Nanobody design against a Steroidobacteraceae DUF306 domain-containing protein

Target sequence: MVTLLAMAACNSNEPRSPTSKGSDEVTFELAGTRWALVQLGDKPVTISEGGREAYIALNSTDGSVVGHAGCNRLSTNYKQSGAQLSFGDLVTTRMYCPDIPTETALLDAMKATAGWRIAGSQLELLNSQQAPVARFEARNL

Starting nanobody (both chains are numbered sequentially): QVQLVESGGGLVQVGGSLRLSCVVSGSIFRINFIGWYRQAPGKRREMVADIDQLGFTGYAGSVKGRFTISRDNAKKTSYLQMNNVKPEDTGVYYCRLFSKKEYWGQGTQVTVSS

The predicted pose of the binder on its target:
Amino acid sequence: MVTLLAMAACNSNEPRSPTSKGSDEVTFELAGTRWALVQLGDKPVTISEGGREAYIALNSTDGSVVGHAGCNRLSTNYKQSGAQLSFGDLVTTRMYCPDIPTETALLDAMKATAGWRIAGSQLELLNSQQAPVARFEARNL
Amino acid sequence: QVQLVESGGGLVQVGGSLRLSCVVSGSIFRINFIGWYRQAPGKRREMVADIDQLGFTGYAGSVKGRFTISRDNAKKTSYLQMNNVKPEDTGVYYCRLFSKKEYWGQGTQVTVSS
């Protein structure tokens, strides 16, 4: 008897992980992760009272980037080739807030971005000299 | 051509609940994020909540844990569920979206009474 309801997608729920090399480490992908800003250059980022955590998230479906830069929502596109990464023209909303200096620094860091690396739960954006310009922490949702 | 129409505002008792809706009509490239702002008389317009195209949300500290934002991409609609409302939640609530530029709705009044 053929069952068209193969609902449990019996194959899709097959047991896996009979063995993991090393440990069961969580890995974070460049795309699809909420990357919360924690450092700009060599300075940790602090959030003003009542402020919002800045973040970026890359959408691999259409190459878009969305996020929050401190005061304003931001959007752009990205291009990635291996370890290379660049952002297109940054577009922001125009709201007042005390975090404009942090926002300006993040936008500048994104403009300077030429590469990336992920170590554990941290993403670093790198300039053309491979120096870190911004660091982010993954926030699982 | 793009229009944002808020609905669901009105009078609500302290501690009560209210659900706002924002329907986007017209031809639009992409809704990168959509959200809610509010303004009380004599105060600056402030962010309440927003949600991006990946579903990541942001909330003002004053509403976190009490308000929930969601979006239905098929209906081009955002919802703001307001629970345990307080007098300071009184104001005009505006829907805002961002695509290639920003768009604002006309606002809907929310009045919290004791």

All structures and outcomes here are computed predictions, not measurements, and real binding may differ.

1. What does L54Q, in the nanobody's CDR2, do to the starting design? Prediction: It ranks far lower, and the starting design remains the reference. L54 rests against target A57 and N59, whereas glutamine keeps only N59. A polar amide is probably a poor substitute for leucine beside the alanine's methyl group.

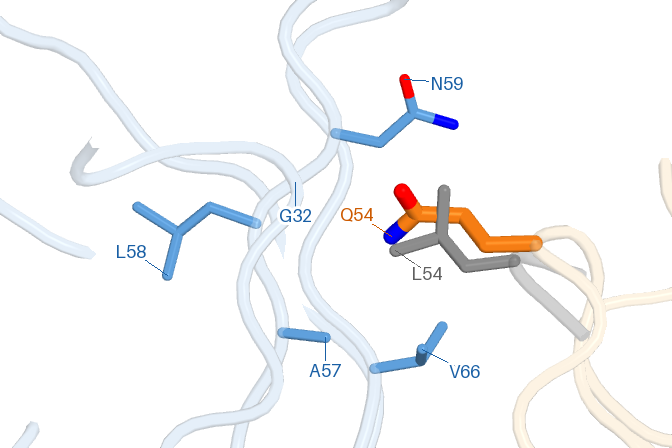
L54Q near target A57, N59 and V66, with the old side chain gray, the new one orange and target residues blue. Here and below, any dashes link polar atoms that lie close in one sampled model; the text follows the consensus of the predictions, so the two can differ.

2. How does the CDR2 change D50Y fare? Prediction: The design is predicted to bind far worse. D50 forms salt bridges with target R52 and R73, while the tyrosine variant cannot be placed reliably. Losing the negative charge is a likely cause, perhaps compounded by the ring's bulk.

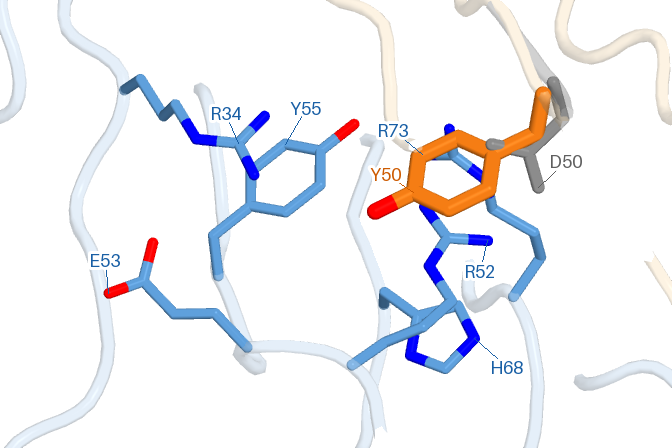
D50Y laid onto the earlier design's pose, near target R52, Y55 and R73.

3. What follows from Q53V in CDR2? Prediction: The rank is about level with the reference, and the change is not kept. Q53 hydrogen-bonds to target S64 and lies against V66. Valine only grazes target N59 and V66, while binder F33 gains contact with target L74. The hydrogen bond appears dispensable.

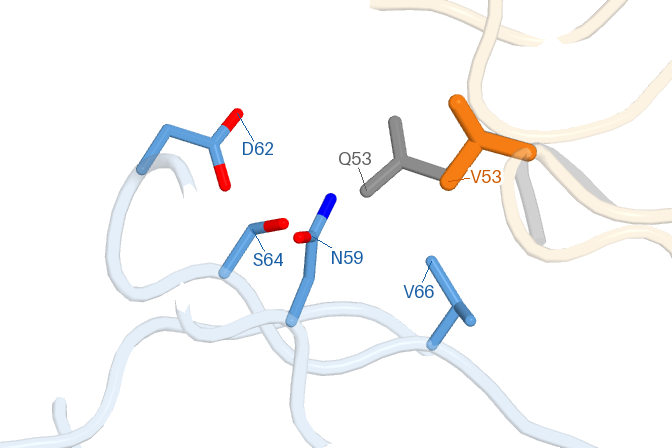
Q53V beside target N59, D62, S64 and V66.

4. Does S99Y in CDR3 affect the ranking? Prediction: It ranks much lower. S99 only brushes target S75, and with tyrosine no dependable binding arrangement emerges. So slight a contact does not explain the loss, though a large ring might disturb the loop.

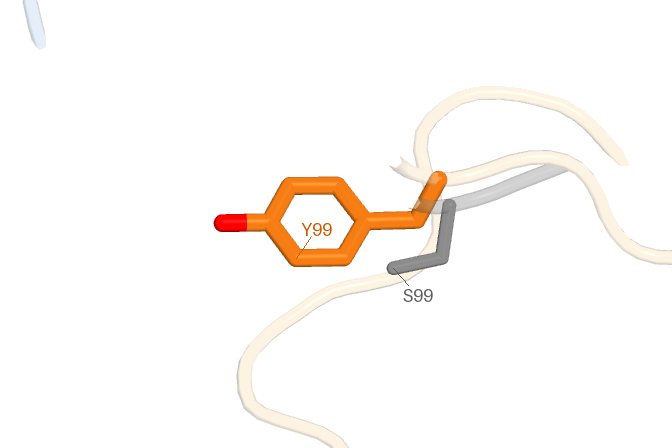
S99Y, with no target residue close enough to be drawn.

5. What happens with F56S in CDR2? Prediction: Much worse binding is expected. F56 lies against target T33, R34, Y55 and A57, and the serine variant's position on the target is uncertain. A small polar side chain probably cannot replace the ring's broad packing surface.

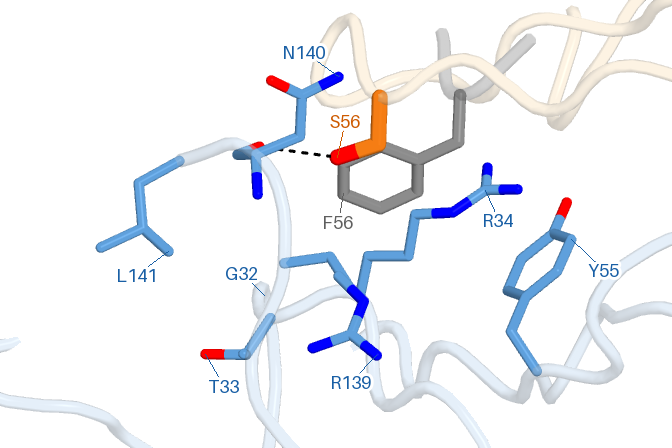
F56S with target T33, R34, Y55 and N140.

6. Where does D50S, in CDR2, place the design? Prediction: Far lower than the reference. Serine cannot make aspartate's salt bridges to target R52 and R73, and the modelled complex becomes unreliable. Since a small replacement suffers as a large one does, lost charge is a better explanation than crowding alone.

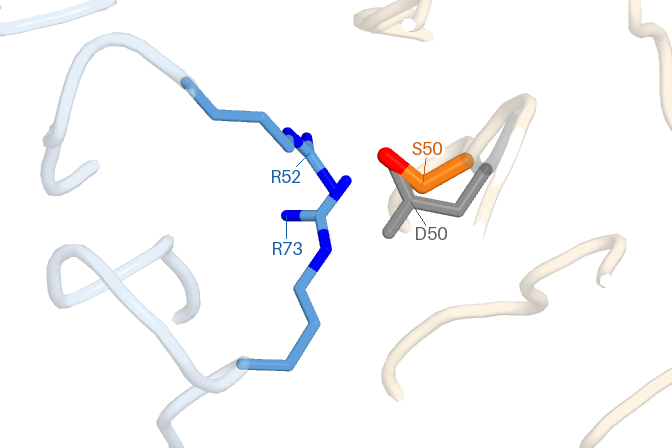
D50S laid onto the earlier design's pose, beside target R52 and R73.

7. How does G58W in CDR2 compare with the reference? Prediction: It ranks higher and becomes the new reference. Glycine hardly reaches target R52, but tryptophan lies against it, plausibly because an aromatic face suits arginine's flat, charged end. Elsewhere, binder D50 adds packing against target R73, and binder F98 reaches target L74.

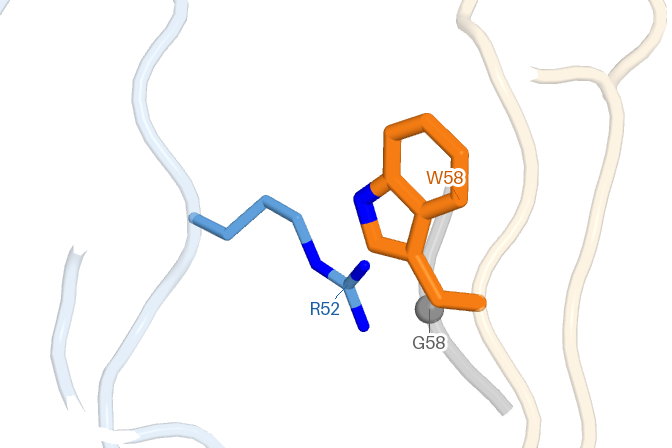
G58W beside target R52.

8. What is the effect of F98L in CDR3? Prediction: This design is predicted to bind far worse. F98 sits among target R73, L74, V91, T92 and T93, whereas the leucine variant finds no convincing fit. Leucine is also hydrophobic, so the ring's size and flat shape seem to matter.

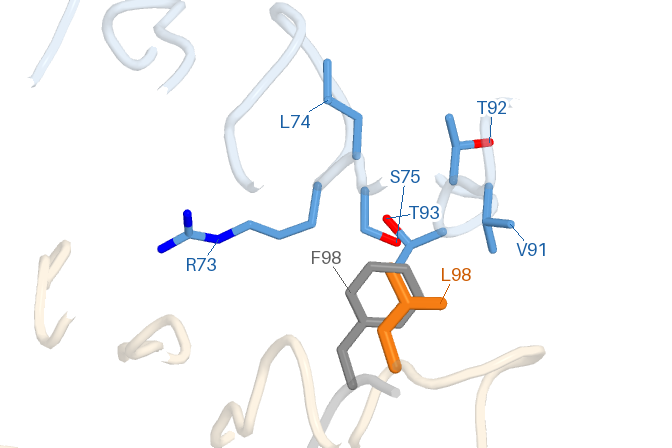
F98L among target R73, L74, V91, T92 and T93.

9. What comes of L54F in CDR2? Prediction: It ranks lower. Phenylalanine retains leucine's contacts with target A57 and N59 and adds L58 and V66, but binder F56 loses target T33 and A57. The larger ring may compete with its neighbour for space, so extra contacts at one position need not help overall.

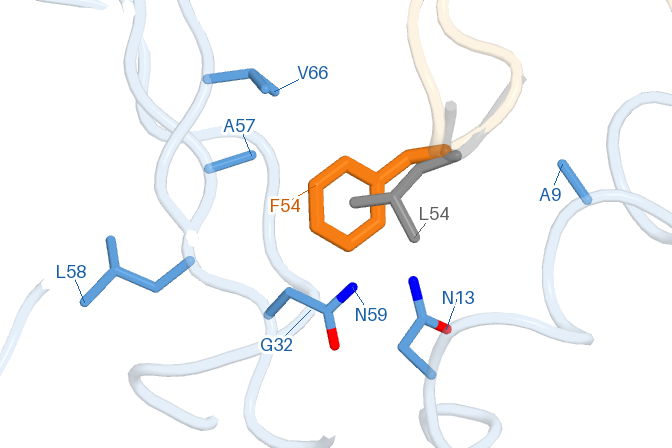
L54F near target A57, L58, N59 and V66, with the old binder laid onto the new pose.

10. How does the design respond to N32D in CDR1? Prediction: It is predicted to bind better, and N32D joins G58W in the reference. Aspartate stays against target V66 and restores a hydrogen bond to S75 that asparagine makes in the starting design but lacks after G58W. Binder R30 also bonds to target S75, giving up its salt bridge with target D62, and binder F98 loses target L74. The bonding around the serine may outweigh these losses.

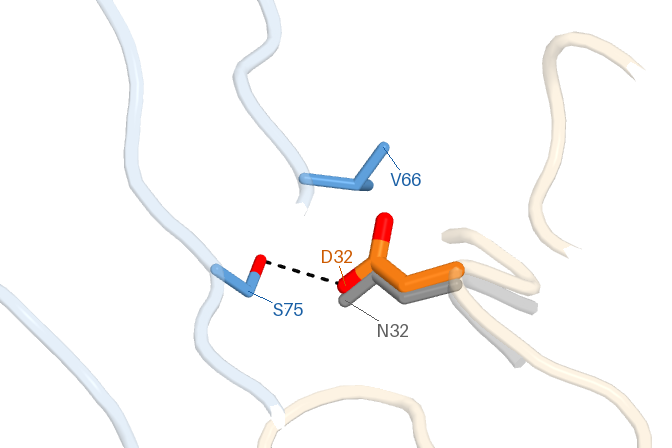
N32D beside target V66 and S75.

11. Does L54I in CDR2 make a difference? Prediction: The design ranks lower than the reference. Isoleucine touches target A57 and N59 just as leucine does, and binder R96 gains packing against target R73. These contacts leave the drop unexplained.

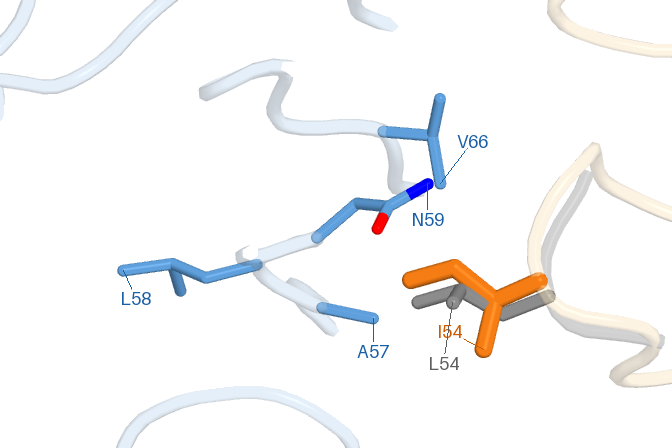
L54I with target A57, L58, N59 and V66.

12. What does R96F in CDR3 bring? Prediction: A higher rank, so the reference now carries G58W, N32D and R96F. R96 holds a positive charge close to target R73, whereas phenylalanine packs against that arginine. Replacing repulsion with an aromatic contact probably accounts for the gain. Binder F98 also regains target L74, while binder D50 loses packing against target R73 but keeps the salt bridge.

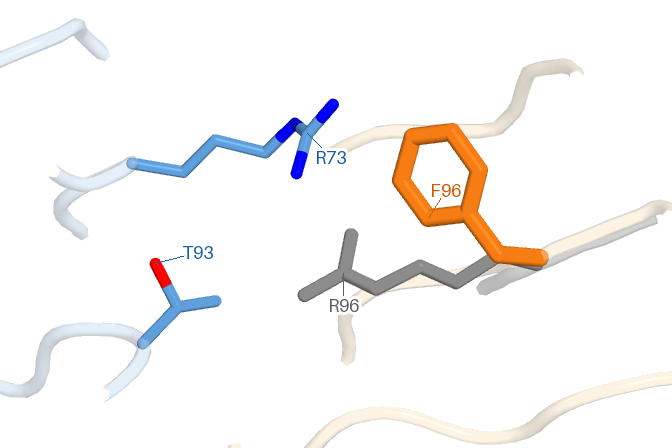
R96F beside target R73 and T93.

13. How does T57S in CDR2 turn out? Prediction: The ranking hardly moves, and the reference keeps threonine. Neither side chain makes a lasting contact with the target, which may be why removing a methyl group matters little.

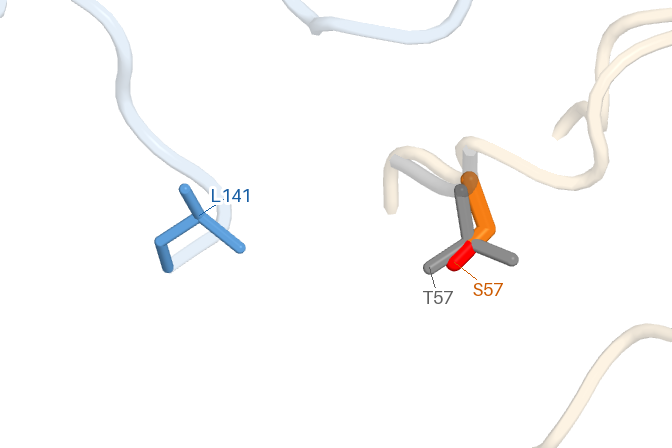
T57S with target L141.

14. What does D50Y in CDR2 do to the present reference? Prediction: Binding is predicted to be worse. Tyrosine lies against target R52 and R73 but cannot form aspartate's salt bridges. Target R73 also loses its hydrogen bond with binder Y37 and its packing with binder M47 and F98. The penalty is milder than in design 2, perhaps because the accumulated changes support the interface.

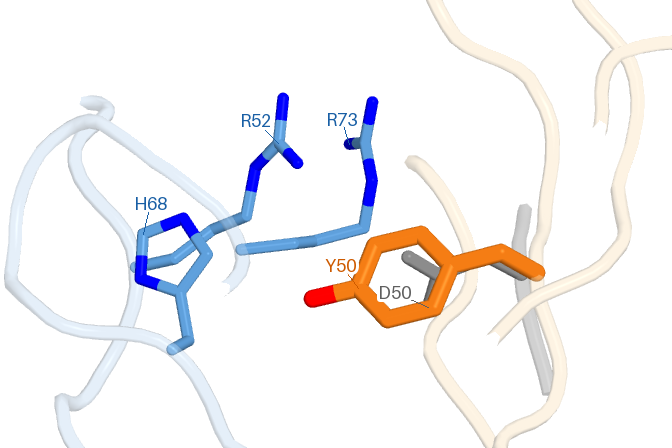
D50Y near target R52, H68 and R73.

15. Where does the CDR2 change D50Q rank? Prediction: Lower than the reference. Glutamine touches and hydrogen-bonds to target R73, but the salt bridges to R52 and R73 are gone, and binder F98 loses target L74 and S75. A neutral hydrogen bond apparently cannot stand in for the charge.

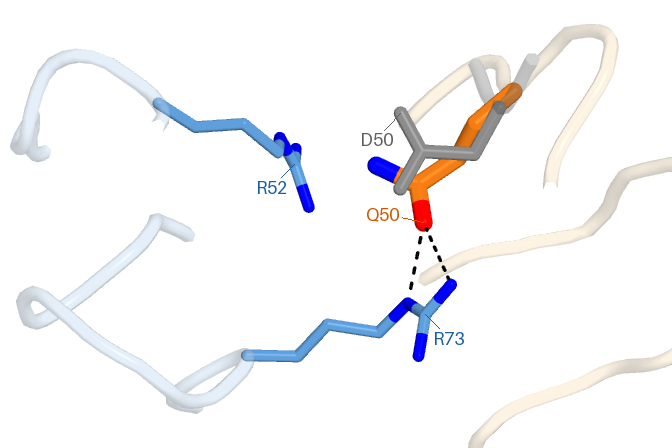
D50Q beside target R52 and R73.

16. What results from K100R in CDR3? Prediction: Expected binding is about the same, and lysine stays. Both side chains only skim target V91, suggesting that the exchange of one positive residue for another matters little here. A new contact between binder F33 and target Y55 brings no clear benefit.

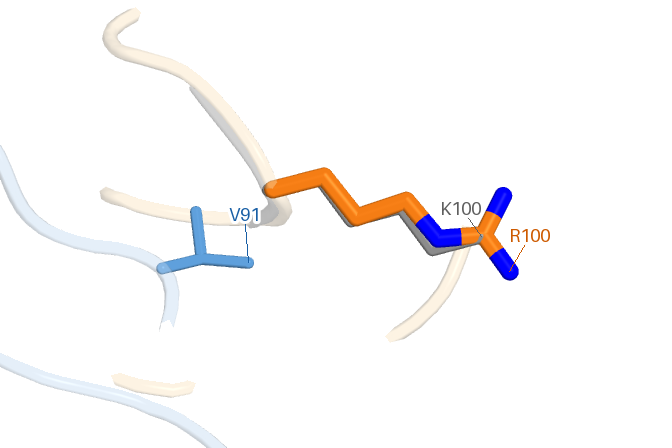
K100R near target V91.

17. How does F98H in CDR3 perform? Prediction: It ranks lower. Histidine keeps target R73 and T93 but gives up L74, S75, V91 and T92, and binder R30 loses its hydrogen bond to target S75. Taken with F98L, this suggests that a smaller, polar ring preserves part of phenylalanine's role, although the two changes start from different references.

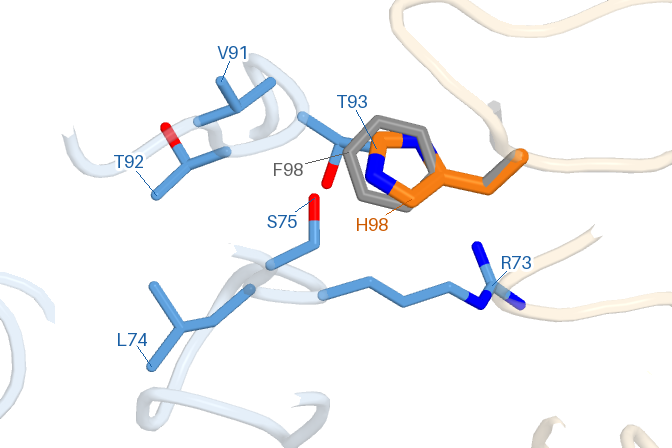
F98H among target R73, L74, S75, V91, T92 and T93.

18. Does K100P in CDR3 shift the ranking? Prediction: It stays roughly level, and the reference is unchanged. Where lysine only skims target V91, proline settles against S75 and V91, and binder R30 gains a hydrogen bond to the backbone of target T76. The added contacts yield no evident advantage.

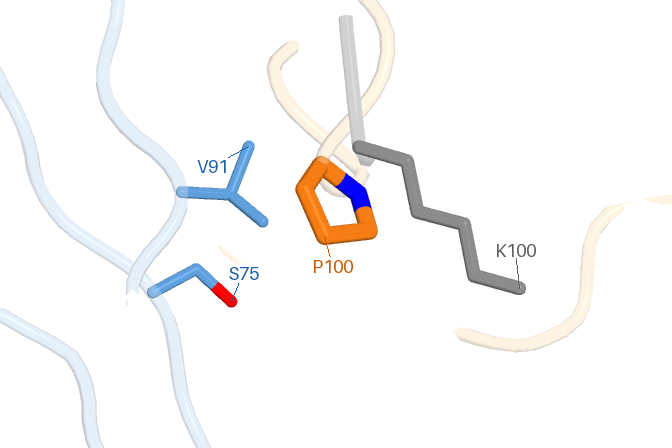
K100P beside target S75 and V91.

The best design overall is design 12, which combines N32D, G58W and R96F. It ranks far higher than the starting nanobody, and its interface is predicted with confidence.

Final sequence: QVQLVESGGGLVQVGGSLRLSCVVSGSIFRIDFIGWYRQAPGKRREMVADIDQLGFTWYAGSVKGRFTISRDNAKKTSYLQMNNVKPEDTGVYYCFLFSKKEYWGQGTQVTVSS

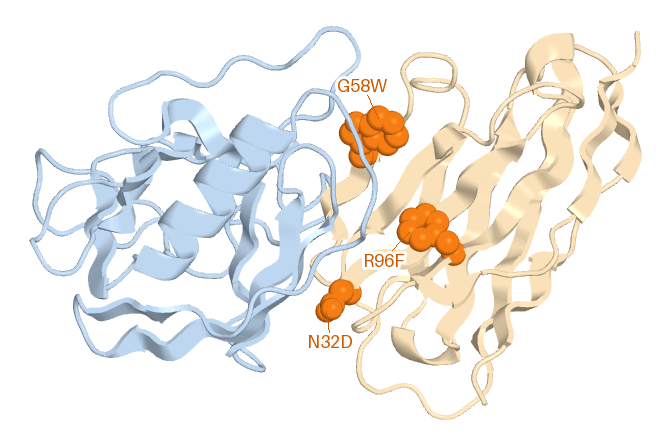
The whole final complex, with the target pale blue, the binder pale orange and the side chains changed by N32D, G58W and R96F as orange spheres.

The predictions favor a binder that meets target R52 and R73 with both negative charge and aromatic surfaces. Binder D50 bridges these arginines, with binder W58 against target R52 and binder F96 against target R73. In the final model, target R73 also receives a salt bridge from binder E102, a hydrogen bond from framework Y37 and packing from framework M47.

Around this centre, the favored binder keeps F98 across target R73 to S75 and V91 to T93, F56 against target T33, R34, A57 and N140, and L54 against target A57 and N59. Aspartate is preferred to asparagine at binder position 32, where it joins R30 in hydrogen bonding to target S75.

On the binder, the predictions argue against a neutral residue at 50, a positive charge at 96, smaller side chains at 56 or 98, and tyrosine at 99. Leucine at 54 outranks every replacement tried, even its isomer isoleucine. Positions 53, 57 and 100 tolerate the changes tested but gain nothing clear from them.